# Shaping a nanobody against the bacterial UPF0102 protein JGI1_02250

The target, UPF0102 protein JGI1_02250: MKKDKGKIGEDIAVKFLSRKGYKILKRNYRYGHGEIDIIAMDKDVLIFVEVRMKLSDKFGSPEDSITIKKREQLKKIANAFIQMNDVNFSECRFDVIGITFKDGKFTINHIENAFQ

The starting binder, a 122-residue nanobody (VHH): QVQLQESGGGLVQPGGSLRLSCAASGFTFSDEIMYWVRQAPEKGLEWVSTIYQDGIEKYYKDSVKGRFTVSRDNAKNTLYLQMNSLKPEDAAQYYCARIGLYDGTELGYLYRGQGTQVTVSS

Predicted structure:
Amino acid sequence: MKKDKGKIGEDIAVKFLSRKGYKILKRNYRYGHGEIDIIAMDKDVLIFVEVRMKLSDKFGSPEDSITIKKREQLKKIANAFIQMNDVNFSECRFDVIGITFKDGKFTINHIENAFQ
Amino acid sequence: QVQLQESGGGLVQPGGSLRLSCAASGFTFSDEIMYWVRQAPEKGLEWVSTIYQDGIEKYYKDSVKGRFTVSRDNAKNTLYLQMNSLKPEDAAQYYCARIGLYDGTELGYLYRGQGTQVTVSS
């Protein structure tokens, strides 16, 4: 569970995606013991978003490696969303939004198609 | 001009209580998600609590859940943090905050006030 990561990272990601013109369909969609942080739509593309936030840059980037186990978990949750919510889309993808805080500022790195 | 002014900090014994306030001006307070964050000496900023615009949806860091209560009064442009059962690890400079993004960039700020000091000692 990502309970202690706080809501700031997800709020930043939602604000960023909305500014890009994405429609936010769902936040914190749960299936079984996992969840997807943000589910969004860009025109007819369904997008499942993992948000990573880092308060310093002493270790690698927030968007660094999602484990194979985590990828399979996210795919399972995404399939459940599609089956249960009857959404119309032409394609789907998994994105990562990395957020790095430094000196009272933050930067956003949006990686489209972060994994398949 | 945007201003956030925290108050209500002080020295308490373990198990004590404090109520923090944050007076906001220079923006439409009721439109903003508000946050409490804290910073201990030589440590980074730590998220404590989130409260959404209507004051109903609230979130807490696990270590403070059940002890801290965030609230807001949109008519008074004021954010509150009621802190009960304070522990030494809660000692920090506490800030109220909001986020913003610069137009046309991937840059943003965590806007915060000067903070108010909470000290917990036996």

The site on the target has a helical part, including K7, I8, D11, I12, K15, F16 and R19, and a strand running from K105 to I108. Target R27, F101 and nearby loops complete it. Numbering is sequential along each chain and follows no antibody scheme.

In the starting design, the binder's CDR1 and CDR2 loops form hydrogen bonds with target D11, while CDR3 covers part of the helix and pairs its backbone with the target strand. All structures and outcomes here come from computation, with nothing measured at the bench. Each candidate is built on the best design so far, called the baseline, and compared with it.

## 1. Y35N

Does predicted binding rise after Y35N? No, it falls sharply. In CDR1, Y35 rests against target I8 and D11 and makes a hydrogen bond to D11. With asparagine, the binder has no reliable modelled position on the target. Asparagine can also form hydrogen bonds, but it probably lacks the reach and the broad surface that tyrosine supplies here.

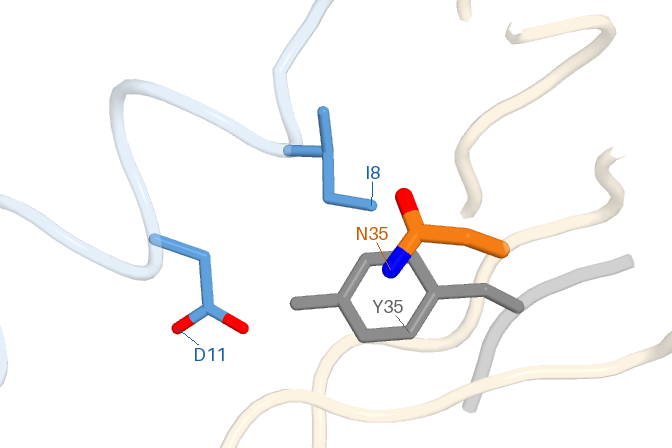
Y35N beside target I8 and D11, with the old side chain in gray, the new one in orange and target residues in blue. Dashes in these pictures mark polar contacts in a single prediction; a bond that most other predictions lack is treated as absent in the text.

## 2. G108I

Does G108I make the nanobody bind better? No, it is predicted to bind worse. G108, in CDR3, shares a backbone hydrogen bond with target F106. Isoleucine keeps that bond and adds contacts with target I12, F106 and I108, while binder L45 reaches target F101.

However, binder I99 loses target D11, and binder L101 loses target F16 and F106. The added bulk seems to displace neighbouring side chains, so new contacts come at the cost of existing ones.

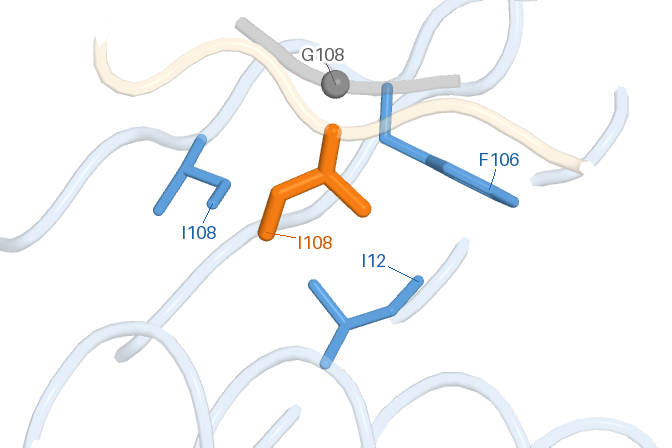
G108I with target I12, F106 and I108.

## 3. E106A

Does the E106A candidate retain less affinity than the baseline? No, it is predicted to hold more. In CDR3, E106 lies against target F16 and I108 and pairs its backbone with the latter. Alanine gives up F16 but keeps both interactions with target I108.

Elsewhere, binder E32 gains a salt bridge and binder I99 a backbone hydrogen bond, both to target K15. Binder W47 meets target K5, while binder T105 loses its backbone bond to target R19. One plausible reason for the gain is that a charged group no longer sits against a hydrophobic patch. E106A joins the baseline.

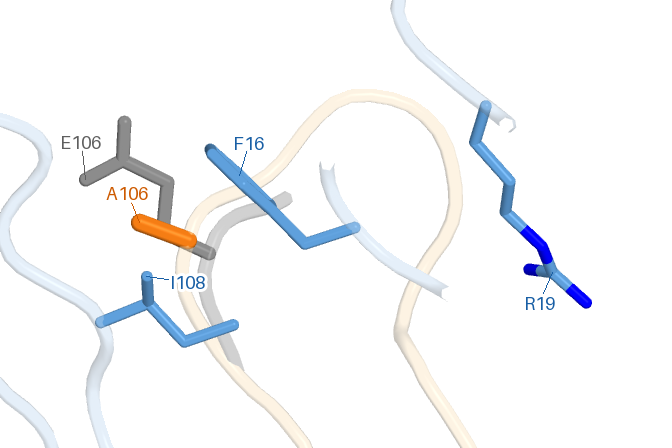
E106A with target F16, R19 and I108.

## 4. Y35V/Y109F

Is Y35V/Y109F an upgrade? No, it is a large predicted downgrade, and no dependable model of the complex emerges. Valine cannot reproduce the hydrogen bond from binder Y35 to target D11. Y109, in CDR3, only grazes target G104, K105 and F106, and phenylalanine removes just its hydroxyl. Given candidate 1, Y35V is the likelier cause, although neither change is tested alone.

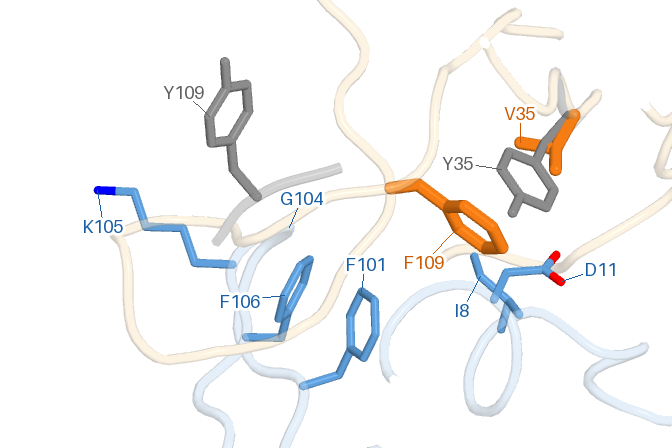
Y35V/Y109F laid onto the baseline pose, with target I8, D11, F101, G104, K105 and F106.

## 5. I99D/L110E

Does the I99D/L110E candidate bind more tightly than the baseline? No, it is expected to bind far less tightly. Both positions are in CDR3. I99 contacts target D11, I12, K15 and F106, with a backbone hydrogen bond to K15. L110 touches target F101 and pairs its backbone with target G104.

The candidate cannot be placed with confidence. Burying carboxylates is costly, and one would lie near the negative target D11, so either change could be responsible.

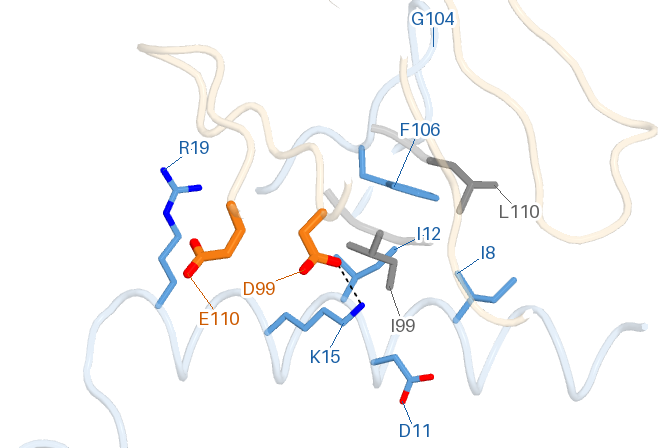
I99D/L110E with target I8, D11, I12, K15, R19, G104 and F106.

## 6. Y59E/L101D

Is Y59E/L101D positive, negative or null for predicted affinity? Strongly negative, most likely. Y59, in CDR2, leans on target K7, and L101, in CDR3, nestles among target K15, F16, R19 and F106. Acids might look like good partners for the basic residues, yet no convincing complex results. Lysine and arginine also have long hydrocarbon stems, and packing against these and the aromatic rings may matter more than matching charge. The two effects cannot be separated here.

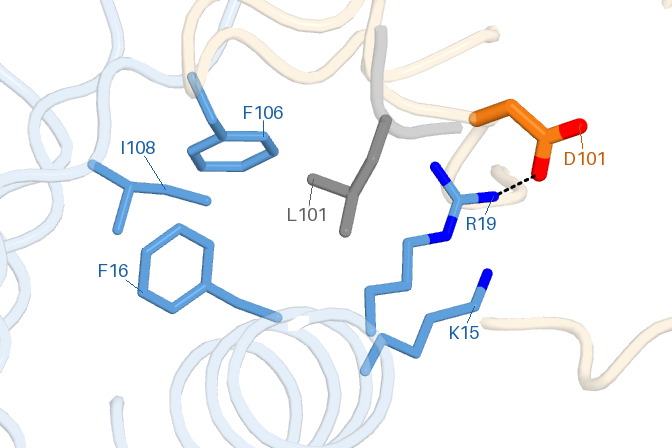
L101D with target K15, F16, R19, F106 and I108.

## 7. I33V/L110D

Does predicted binding rise after I33V/L110D? No, it drops steeply, leaving the binder's placement uncertain. I33, in CDR1, touches target D11, and valine shortens it by one carbon. L110D is more drastic, putting a charge where leucine meets the ring of target F101. As in candidate 5, an acid at binder position 110 is a suspect, but the accompanying change prevents a firm conclusion.

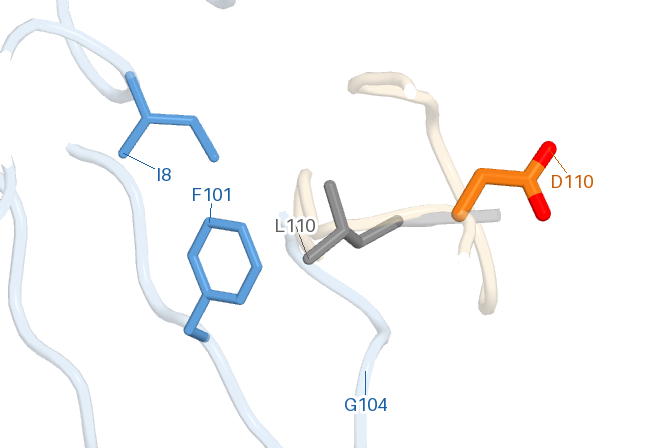
L110D laid onto the baseline pose, with target I8, F101 and G104.

## 8. Y52W

Does Y52W improve binding? No, the computed binding is much worse. Y52, in CDR2, forms hydrogen bonds with target D11 and R27, and with tryptophan there is no trustworthy bound arrangement. The larger ring lacks tyrosine's hydroxyl and probably cannot serve these polar partners in the same geometry.

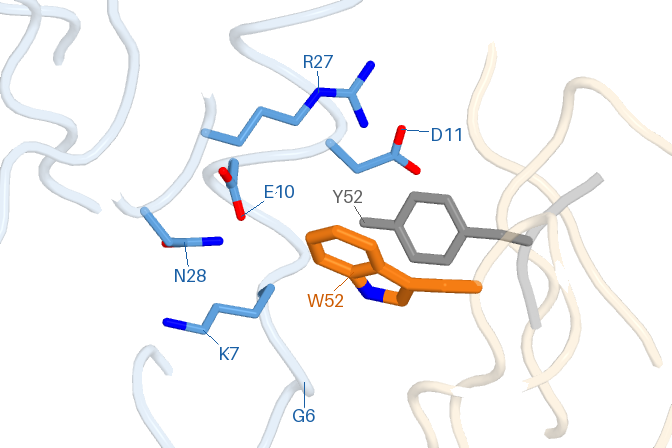
Y52W with target G6, K7, E10, D11, R27 and N28.

## 9. I33N

Does the I33N candidate retain less affinity than the baseline? Yes, it is predicted to retain less. Isoleucine sits against target D11, whereas asparagine hardly reaches it. Binder W47 also loses target K5, binder L101 loses target F106, and the backbone bond from binder I99 to target K15 disappears. These scattered losses suggest that I33 helps seat the wider binding surface.

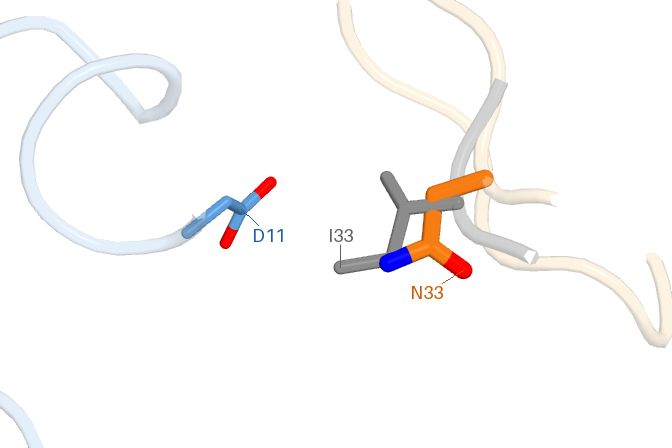
I33N with target D11.

## 10. I33R

Is I33R an upgrade? No, it is a severe downgrade in the prediction. Arginine could in principle form a salt bridge with target D11, which I33 touches, but the modelled binder finds no clear placement. The long, positive side chain may be too large for the space, or may be repelled by target R27.

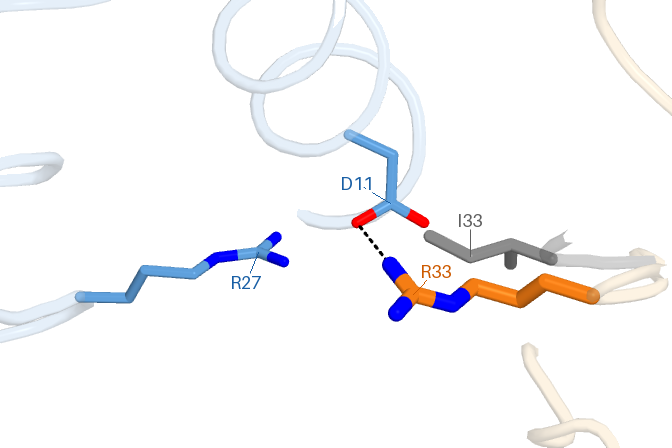
I33R with target D11 and R27.

## 11. A106F

Does the A106F candidate bind more tightly than the baseline? No, it is modelled as binding less tightly. Phenylalanine keeps alanine's packing and backbone bond with target I108 and adds contact with target F16, so the contacts alone do not explain the decline. Since glutamate also reaches F16 and also trails alanine, small size may matter more here than simply removing charge.

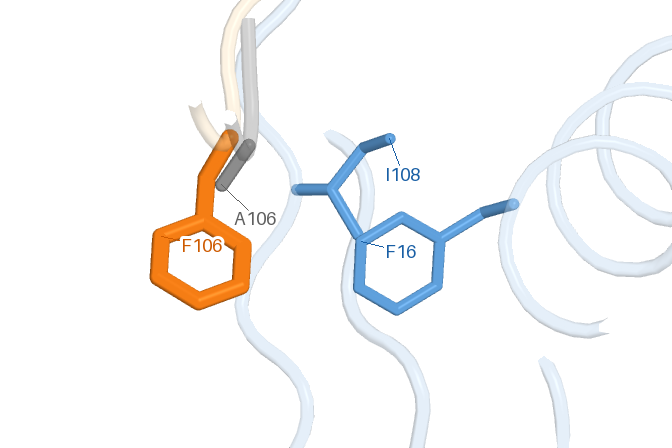
A106F with target F16 and I108.

## 12. I33N/G108W

Is I33N/G108W positive, negative or null for predicted affinity? Most likely very negative, with no credible complex to inspect. I33N alone loosens the contact with target D11 and causes a smaller decline from the same baseline, which points to further harm from G108W. Tryptophan probably crowds the spot where the binder's backbone approaches target F106.

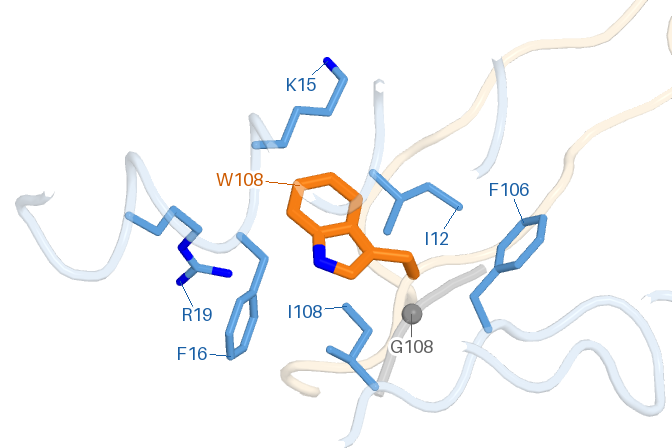
G108W with target I12, K15, F16, R19, F106 and I108.

## 13. G100V

Does predicted binding rise after G100V? Yes, it rises. At this CDR3 position, glycine and valine both only brush target F106, so direct contact offers little explanation. The neighbouring binder I99 does gain contact with target I8. Valine restricts the backbone more than glycine and may steady the loop between I99 and L101. G100V joins E106A in the baseline.

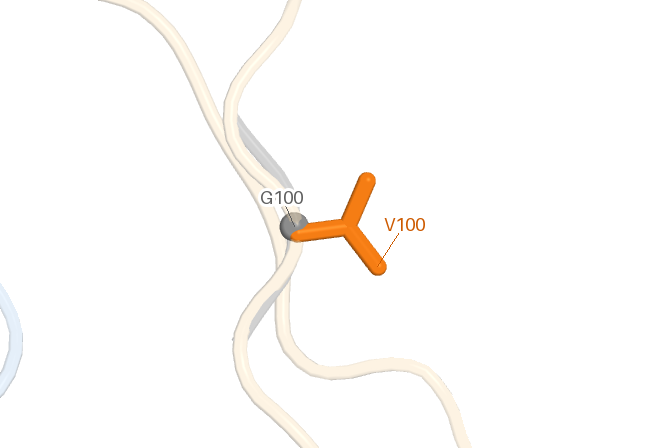
G100V, with no target residue close enough to be drawn.

## 14. G108V/Y109W

Does G108V/Y109W make the nanobody bind better? No, it is expected to bind far worse. In the baseline, G108 pairs its backbone with target F106, and Y109 lies against target K105. With both enlarged, the bound structure becomes unreliable. Crowding at binder position 108 would agree with the isoleucine and tryptophan results there, although Y109W may contribute.

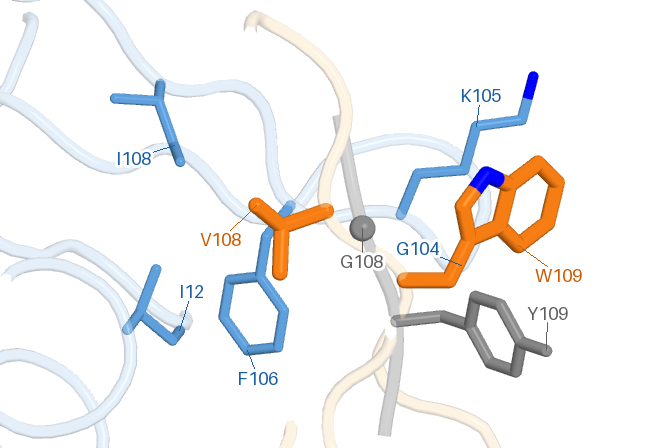
G108V/Y109W with target I12, G104, K105, F106 and I108.

## 15. L101Q

Does the L101Q candidate retain less affinity than the baseline? Yes, it is predicted to retain far less. Glutamine keeps leucine's contacts with target K15 and F106 and its backbone bond to target R19, but no longer packs against F16 or R19. It instead touches target I12 and forms a hydrogen bond to that residue's backbone.

Binder E32 loses its salt bridge to target K15, and binder I33 loses target D11. In exchange, binder W47 meets target I8, and binder R98 is no longer near the like charge of K15. Those gains apparently cannot replace a hydrophobic side chain at position 101.

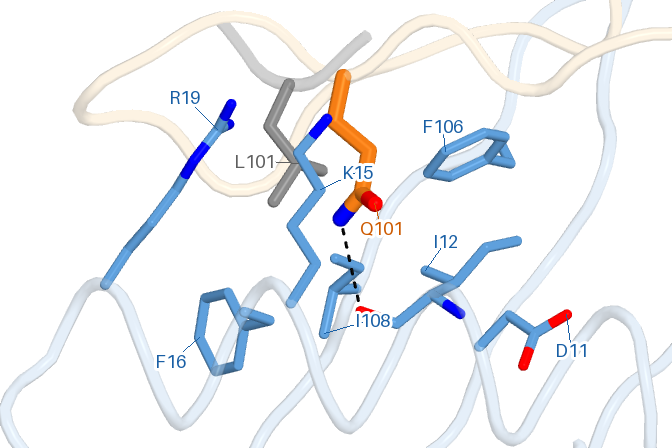
L101Q with target D11, I12, K15, F16, R19, F106 and I108.

## 16. A106G

Is A106G an upgrade? No, the prediction is more of a sidegrade. Glycine preserves the backbone bond to target I108 but gives up alanine's packing there, and binder I99 loses target I8. This suggests that the backbone does most of the work at binder position 106. The baseline keeps alanine.

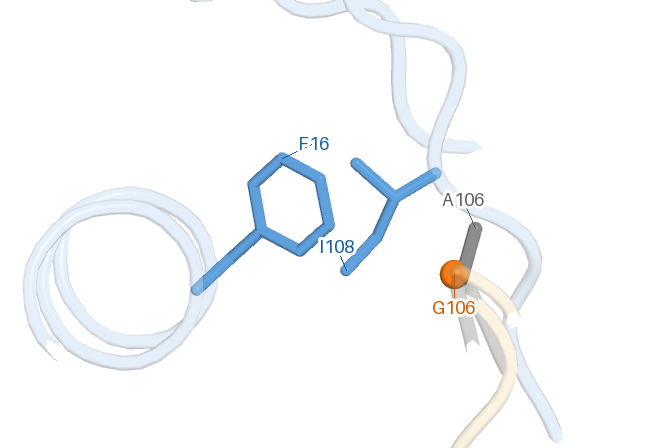
A106G with target F16 and I108.

## 17. L107E/Y109V

Does the L107E/Y109V candidate bind more tightly than the baseline? Yes, it is predicted to bind more tightly. Both CDR3 positions keep their partners, with E107 against target T107 and V109 against target K105. Backbone hydrogen bonding to target R19 shifts from binder L101 to binder Y102 and T105. Binder R98 is no longer close to the positive target K15, and binder I99 loses target I8.

Glutamate may suit the polar threonine better than leucine does, and valine generally favors a strand conformation, but neither change can be credited alone. Both are carried forward.

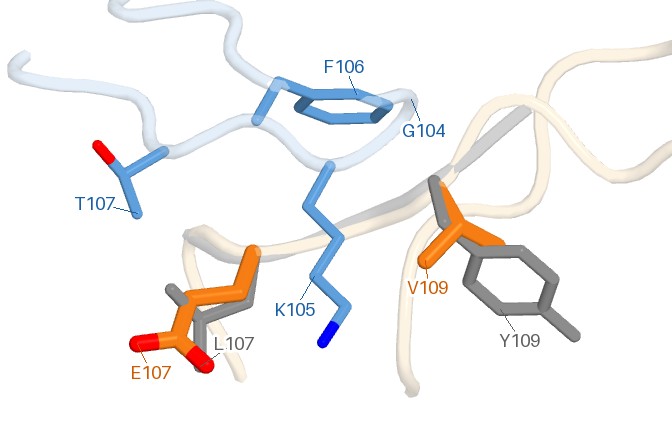
L107E/Y109V with target G104, K105, F106 and T107.

## The resulting design

The best design overall carries G100V/E106A/L107E/Y109V. Its predicted binding is far better than that of the start, and its interface is modelled with confidence.

Its sequence: QVQLQESGGGLVQPGGSLRLSCAASGFTFSDEIMYWVRQAPEKGLEWVSTIYQDGIEKYYKDSVKGRFTVSRDNAKNTLYLQMNSLKPEDAAQYYCARIVLYDGTAEGVLYRGQGTQVTVSS

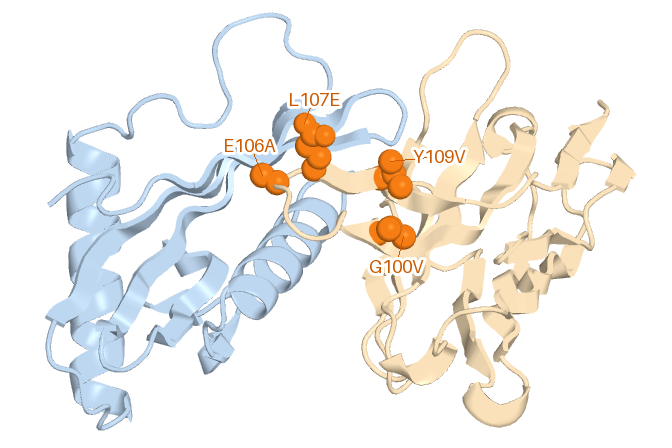
The whole final complex, with the target in pale blue, the binder in pale orange and the side chains that differ from the start as orange spheres.

## What this target wants from a binder

Around target D11, the predictions favor tyrosines at binder positions 35 and 52 for hydrogen bonding, supported by isoleucine at 33. Across target I12, K15, F16 and F106, they favor the binder's hydrophobic I99 and L101, with valine between them. The evidence is direct for L101, while I99, like L110 beside target F101, is replaced only in paired changes.

Along the target strand, the predictions favor backbone pairing through binder positions 106, 108 and 110, with alanine or glycine at 106, glycine at 108 and leucine at 110. Glutamate at 107 and valine at 109 are favored as a pair.

They argue against bulk at binder positions 106 and 108, against replacing Y35 or Y52, and against polar or charged side chains at 33 and 101, even where an opposite charge on the target lies nearby. Acids at 99 and 110 also look best avoided, though with less certainty.